Researcher: The target is an HTH cro/C1-type domain-containing protein from Piscirickettsiaceae: MPLAKRMRRYMQIKNLSAQEVAEKCGIPLSELQNFLDGIGAIDSMHFETLNSIWPELVAYTFNVDASVCTDFPITKH

The starting design is a 90-residue minibinder: MRERERERERRRKEARLKRVKYFLRKSKKLLKKYKKGKVSKKKVLVKAQIGIVGYIQLRASIKDPDFEDIKKELDKVYDELNEIIKEVKQ

Backbone model:
Amino acid sequence: MPLAKRMRRYMQIKNLSAQEVAEKCGIPLSELQNFLDGIGAIDSMHFETLNSIWPELVAYTFNVDASVCTDFPITKH
Amino acid sequence: MRERERERERRRKEARLKRVKYFLRKSKKLLKKYKKGKVSKKKVLVKAQIGIVGYIQLRASIKDPDFEDIKKELDKVYDELNEIIKEVKQ
């Protein structure tokens, strides 16, 4: 499952808007929205900021529990 | 490509490489804490995966042979991040 789809699902479950996440985390709304729409990426330092403020959102996005630790970002080849 | 533009591109790529190295450094520190039972497996894996996001974004931008040194160092950092992930999963 792509990272964007997982983040959208977490936000839907928690009833969070892109604006709320961007404002709370101090990341550009347009960057976050483009990522969620599948047409852009979130900068790694912005992922670091998300992780410091909302670690559960980032953990769900990366699907990092014991049963799914094989799901990594797109591999470069 | 003009020499000035190439120098700016190199500095930008070096700065982005330092970001990926930062994530490797933090992942190594968290791995030590994980081995002591002080942090969760999840915390290590998330930090390493953010580093991999940084790797993918920088690696995709390296097309010029003049940056082969940066590419090789970046690929080495990627390998170390993967080794951390494998160690945590065993």

Where do they meet?

Modeller: Binder helix 2 lies across the target's F47, A59, F62 and V64, while helix 1 meets D43, S44, M45 and E48. All structures and binding outcomes here are computed, with no experiment behind them. Each step is compared with the template, the best design so far.

Researcher: The first swaps are Q to M at position 57 and K to R at 89. Binder Q57 hydrogen-bonds to the target's I42 backbone, and K89, in helix 3, rests on C69. Tell me if they compromise binding.

Modeller: Yes, severely, in the prediction. No reliable pose emerges. Methionine cannot replace the amide's hydrogen bond, a plausible but unisolated cause.

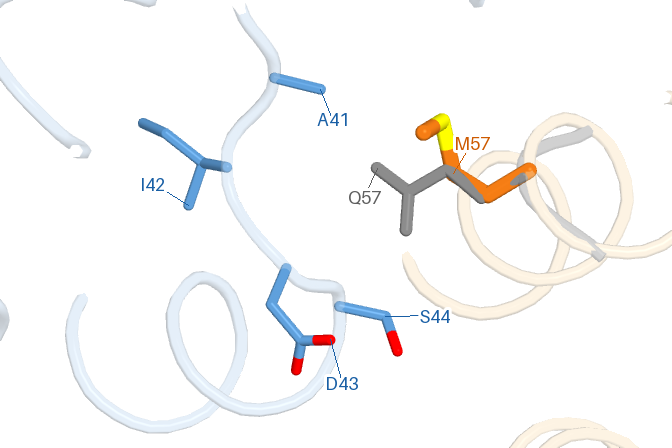
Q to M at 57, overlaid on the template pose near I42, with the old side chain gray, the new orange and target residues blue. Here and below, any dashes link polar atoms that lie close in one sampled model; the text goes by what most predictions agree on, which may be fewer bonds.

Researcher: How would Q to F at 49 and K to I at 89 change the interaction? Q49 lies against target F62 and F72, and K89 against C69.

Modeller: They are predicted to weaken it greatly, leaving placement uncertain. A rigid ring may not fit where glutamine does.

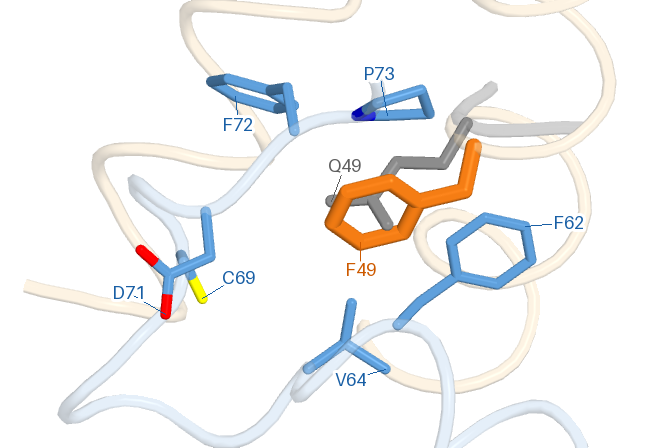
Q to F at 49, overlaid on the template pose near F62 and F72.

Researcher: Comment on R to K at 19 with G to D at 54. R19 pairs with target D43 and touches M45; G54 grazes S44.

Modeller: Together they disfavour predicted binding. K19 keeps the salt bridge but loses M45. D54 hydrogen-bonds to S44, yet the binder's I50–N51, V53–F47 and Q57–I42 contacts disappear. Adding a side chain at 54 may prop helix 2 away.

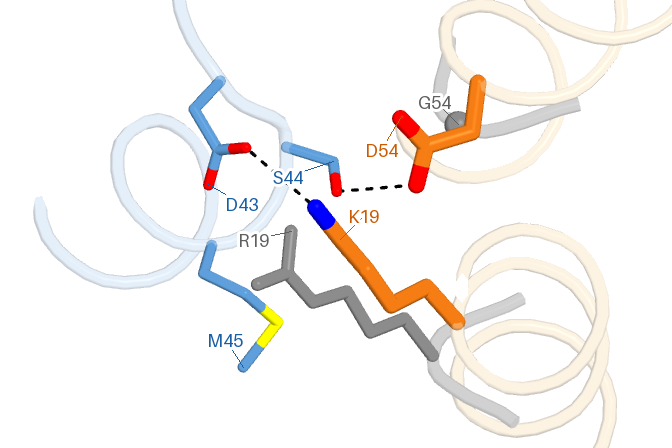
R to K at 19 and G to D at 54, with D43, S44 and M45.

Researcher: Is binding diminished with V to I at 46 and R to L at 59? V46 sits on target A59 and V64; binder R59 has no lasting contact.

Modeller: Yes, predicted binding falls sharply, with no dependable pose. Isoleucine's extra carbon might crowd a snug spot.

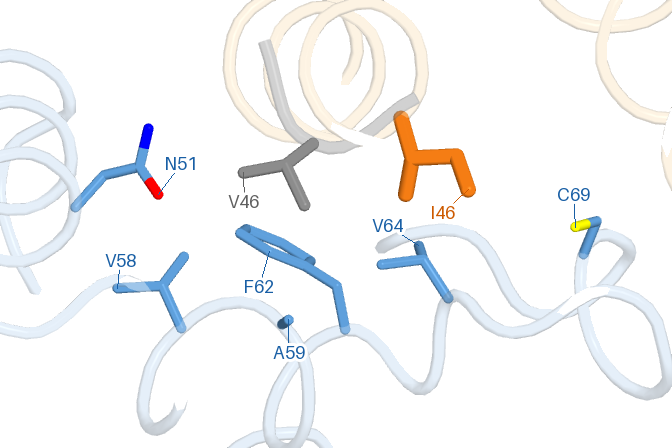
V to I at 46, overlaid on the template pose near A59 and V64.

Researcher: What is the expected affinity change for K to F at 47 and V to I at 53? Binder K47 forms a salt bridge with E48, and V53 nestles against target F47 and F62.

Modeller: A large predicted decrease, without a credible pose. Losing the charge pair or crowding the rings could each explain it.

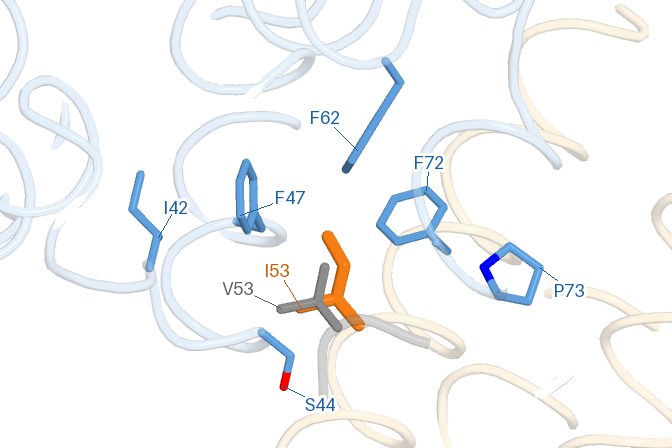
V to I at 53, with target F47 and F62.

Researcher: Does Q to N at both 49 and 57 make a better or worse binder? The glutamines touch F62 and F72, and the I42 backbone, respectively.

Modeller: A better one, as modelled, and it becomes the template. N49 keeps F62 but not F72; N57 retains the hydrogen bond. Shorter amides may let the helix sit closer or sacrifice less flexibility on binding.

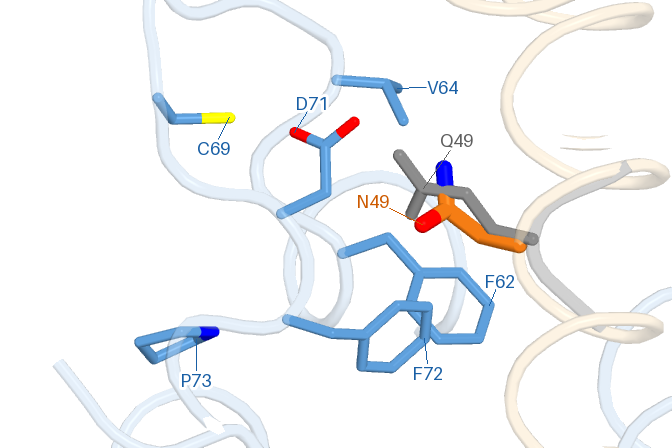
Q to N at 49, with F62 and F72.

Researcher: Tell me if R to D at 19 and S to A at 61 compromise binding. In this template R19 touches only M45, and S61 nothing consistently.

Modeller: They don't; predicted binding strengthens, and both carry forward. D19 keeps M45 despite the like charge of nearby D43, while A61 stays off the target. Binder Y22 gains packing against M45, K47 against E48, and Y78 against I74. Alanine may steady helix 2, but the credit cannot be divided.

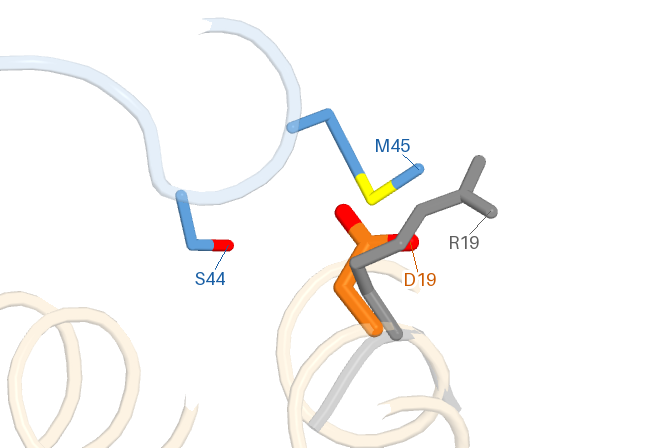
R to D at 19, with S44 and M45.

Researcher: How would K to R at 47 and V to L at 53 change things? K47 leans on and pairs with E48; V53 meets target F47 and F62.

Modeller: They would weaken modelled binding greatly, and no convincing pose remains. Charge and hydrophobicity are preserved, which suggests that size or shape matters.

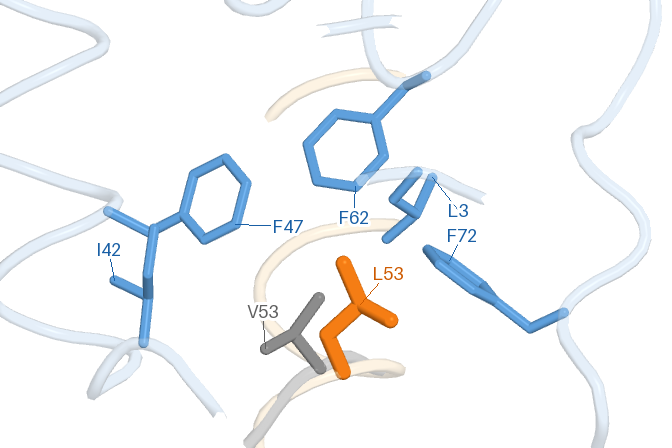
V to L at 53, overlaid on the template pose near F47 and F62.

Researcher: Comment on G to N at 54 with I to L at 56. G54 brushes S44, and I56 now rests on F72.

Modeller: They strongly disfavour predicted binding, leaving the pose unresolved. As with aspartate, position 54 may lack room, though leucine could contribute.

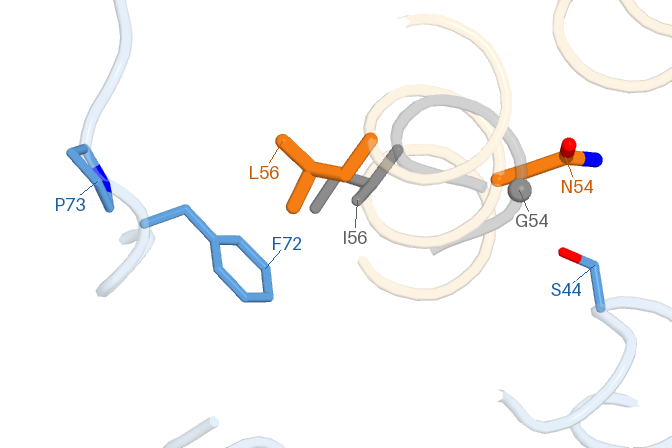
G to N at 54 and I to L at 56, with S44 and F72.

Researcher: Is binding diminished with D to E at 19 and N to D at 57? D19 touches M45 near D43; N57 bonds to the I42 backbone.

Modeller: Yes, greatly, by prediction. E19 keeps the same neighbours, but D57 only skims A41 and I42, and the Y22–M45 and Y78–I74 contacts go. Aspartate cannot donate a hydrogen bond as an amide can, which probably matters.

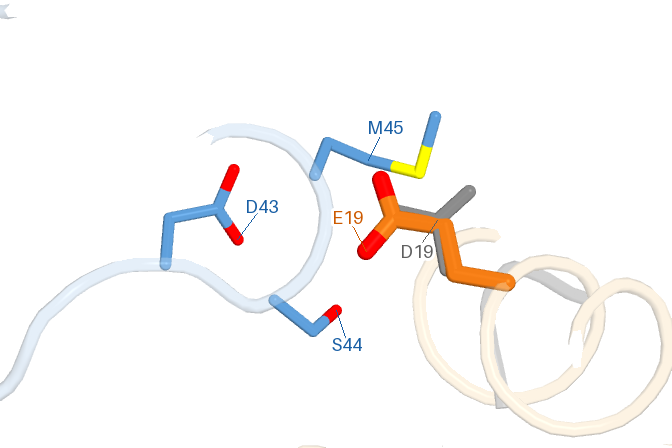
D to E at 19, with D43, S44 and M45.

Researcher: What affinity change is expected from K to A at 42 and K to E at 89? K42 now forms salt bridges with target E56 and D65 and touches A59; K89 touches C69.

Modeller: A predicted increase, giving a new template. The binder shifts: A42 just reaches V64, E89 has no stable partner, and the I52–F72 and Y78–I74 contacts vanish. These losses don't explain the gain.

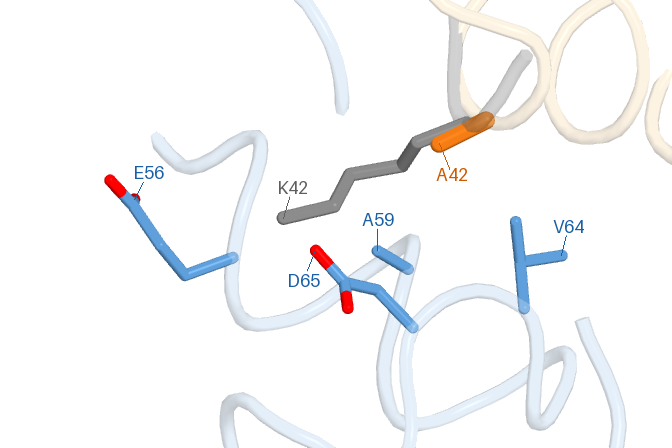
K to A at 42, with E56, A59, V64 and D65.

Researcher: Do I to H at 50 and N to V at 57 make a better or worse binder? I50 sits among target S44, F47, N51 and F62; N57 bonds to I42.

Modeller: A far worse one in the prediction, with no trustworthy pose. Histidine brings polarity to a largely hydrophobic patch, and valine removes the amide; either could hurt.

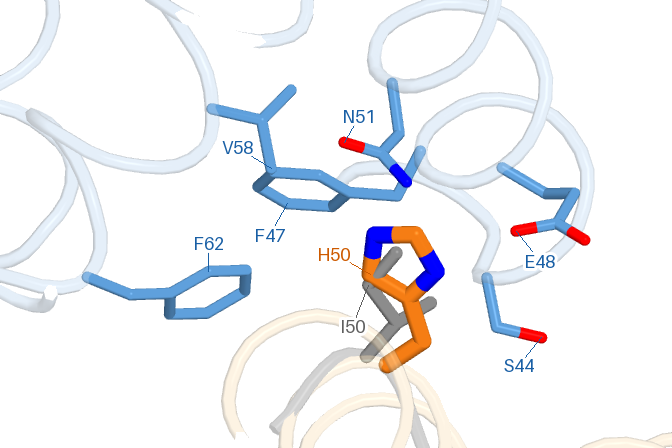
I to H at 50, overlaid on the template pose near S44, F47, N51 and F62.

Researcher: Tell me if N to F at 49 and I to L at 50 compromise binding. Both original residues touch F62, and I50 also meets S44, F47 and N51.

Modeller: Yes, predicted binding is badly compromised and placement is unclear. Phenylalanine at 49 again accompanies a loss, suggesting crowding, though it never appears alone.

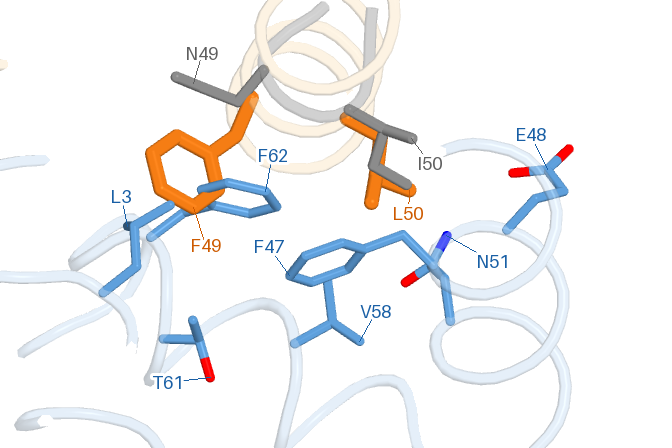
N to F at 49 and I to L at 50, overlaid on the template pose near F47 and F62.

Researcher: How would F to M at 23 and K to Y at 47 change the interaction? F23 covers S44, M45 and E48; K47 pairs with E48.

Modeller: They would weaken it, as computed. M23 only grazes S44 and M45, while Y47 touches E48 with a hydrogen bond replacing the salt bridge. The I50–N51, V53–F47 and N57–I42 contacts go too. Both the broad ring at 23 and the charge at 47 may help seat the binder.

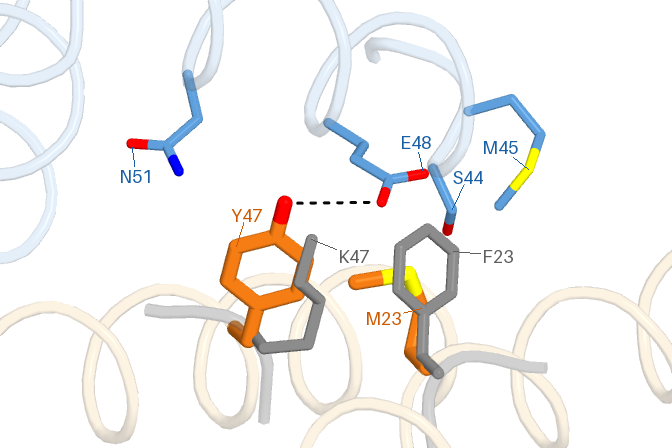
F to M at 23 and K to Y at 47, with S44, M45 and E48.

Researcher: Comment on L to K at 45 with N to D at 57. L45 rests on target V64, and N57 bonds to I42.

Modeller: They heavily disfavour modelled binding. The pose moves; K45 still reaches V64, but D57 merely brushes A41. The missing backbone hydrogen bond is again a suspect.

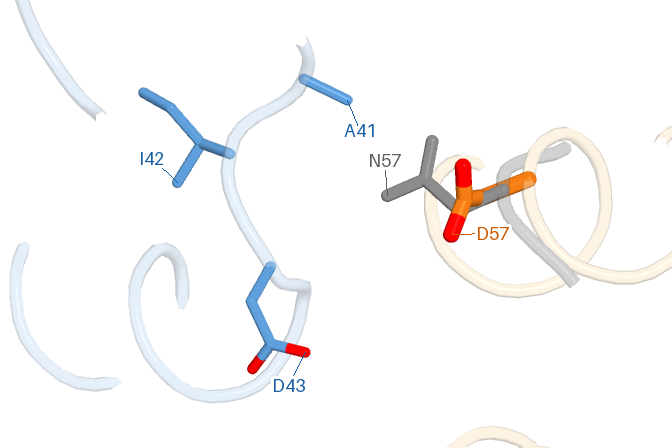
N to D at 57, with A41, I42 and D43.

Researcher: Is binding diminished with Y to H at 22 and I to L at 50? Y22 touches M45 and hydrogen-bonds to E48; I50 meets S44, F47, N51 and F62.

Modeller: Yes, the predicted drop is large. H22 loses its hold, perhaps being too short. L50 keeps F47 and F62 but trades S44 and N51 for E48, against which K47 no longer packs. New V46–F62 and V53–S44 contacts evidently don't compensate.

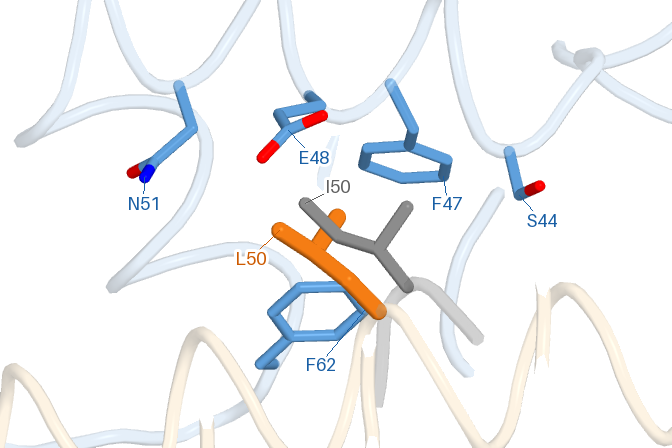
I to L at 50, with S44, F47, E48, N51 and F62.

Researcher: What affinity change is expected from D to G at 19 and K to L at 47? D19 touches M45, and K47 pairs with E48.

Modeller: A steep predicted decrease. Neither replacement maintains contact, presumably because glycine has no side chain and leucine no charge.

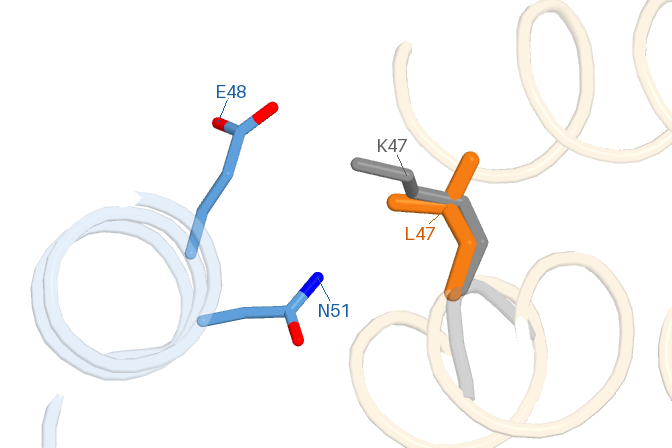
K to L at 47, with E48 and N51.

Researcher: Do D to R at 19 and Y to R at 22 make a better or worse binder? Both original residues touch M45, and Y22 bonds to E48.

Modeller: A worse one, by prediction. R19 keeps M45, but R22 hardly reaches it. Binder K26 gains a salt bridge with E48, while K47 stops packing there. Losing tyrosine's ring and hydroxyl is a likely cost.

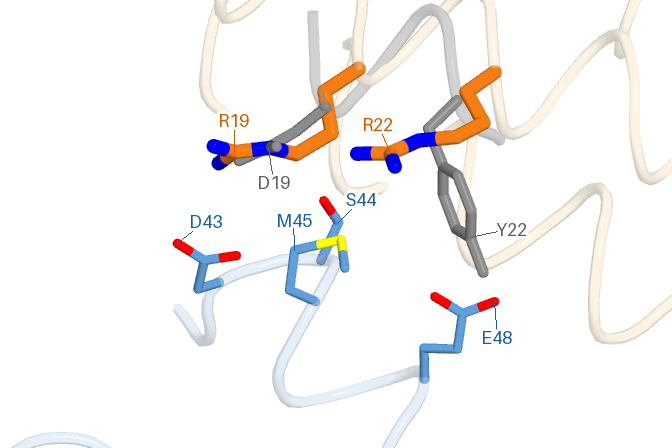
D to R at 19 and Y to R at 22, with M45 and E48.

Researcher: Which design is best overall?

Modeller: The one carrying D19, A42, N49, N57, A61 and E89, predicted to bind far better than the start, with a confidently modelled interface: MRERERERERRRKEARLKDVKYFLRKSKKLLKKYKKGKVSKAKVLVKANIGIVGYINLRAAIKDPDFEDIKKELDKVYDELNEIIKEVEQ

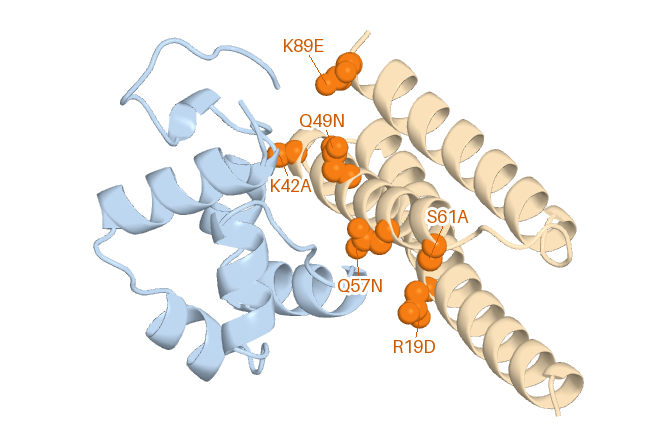
The final complex, with the target pale blue, the binder pale orange and changed side chains as orange spheres.

Researcher: What does this target want from a binder?

Modeller: The predictions favour closely fitting aliphatic side chains on helix 2: I50 and V53 against target F47 and F62, and L45 and V46 against V64. They favour short amides at 49, beside F62, and at 57, bonding to the I42 backbone. Aromatic Y22 and F23 cover M45, which D19 also touches, while Y22's hydroxyl and K47's charge engage E48.

They argue against extra bulk at 46, 49, 53 or 54, reshaping I50, replacing K47 or either aromatic, and losing the amide at 57. Since the swaps all come in pairs, each individual preference remains an inference.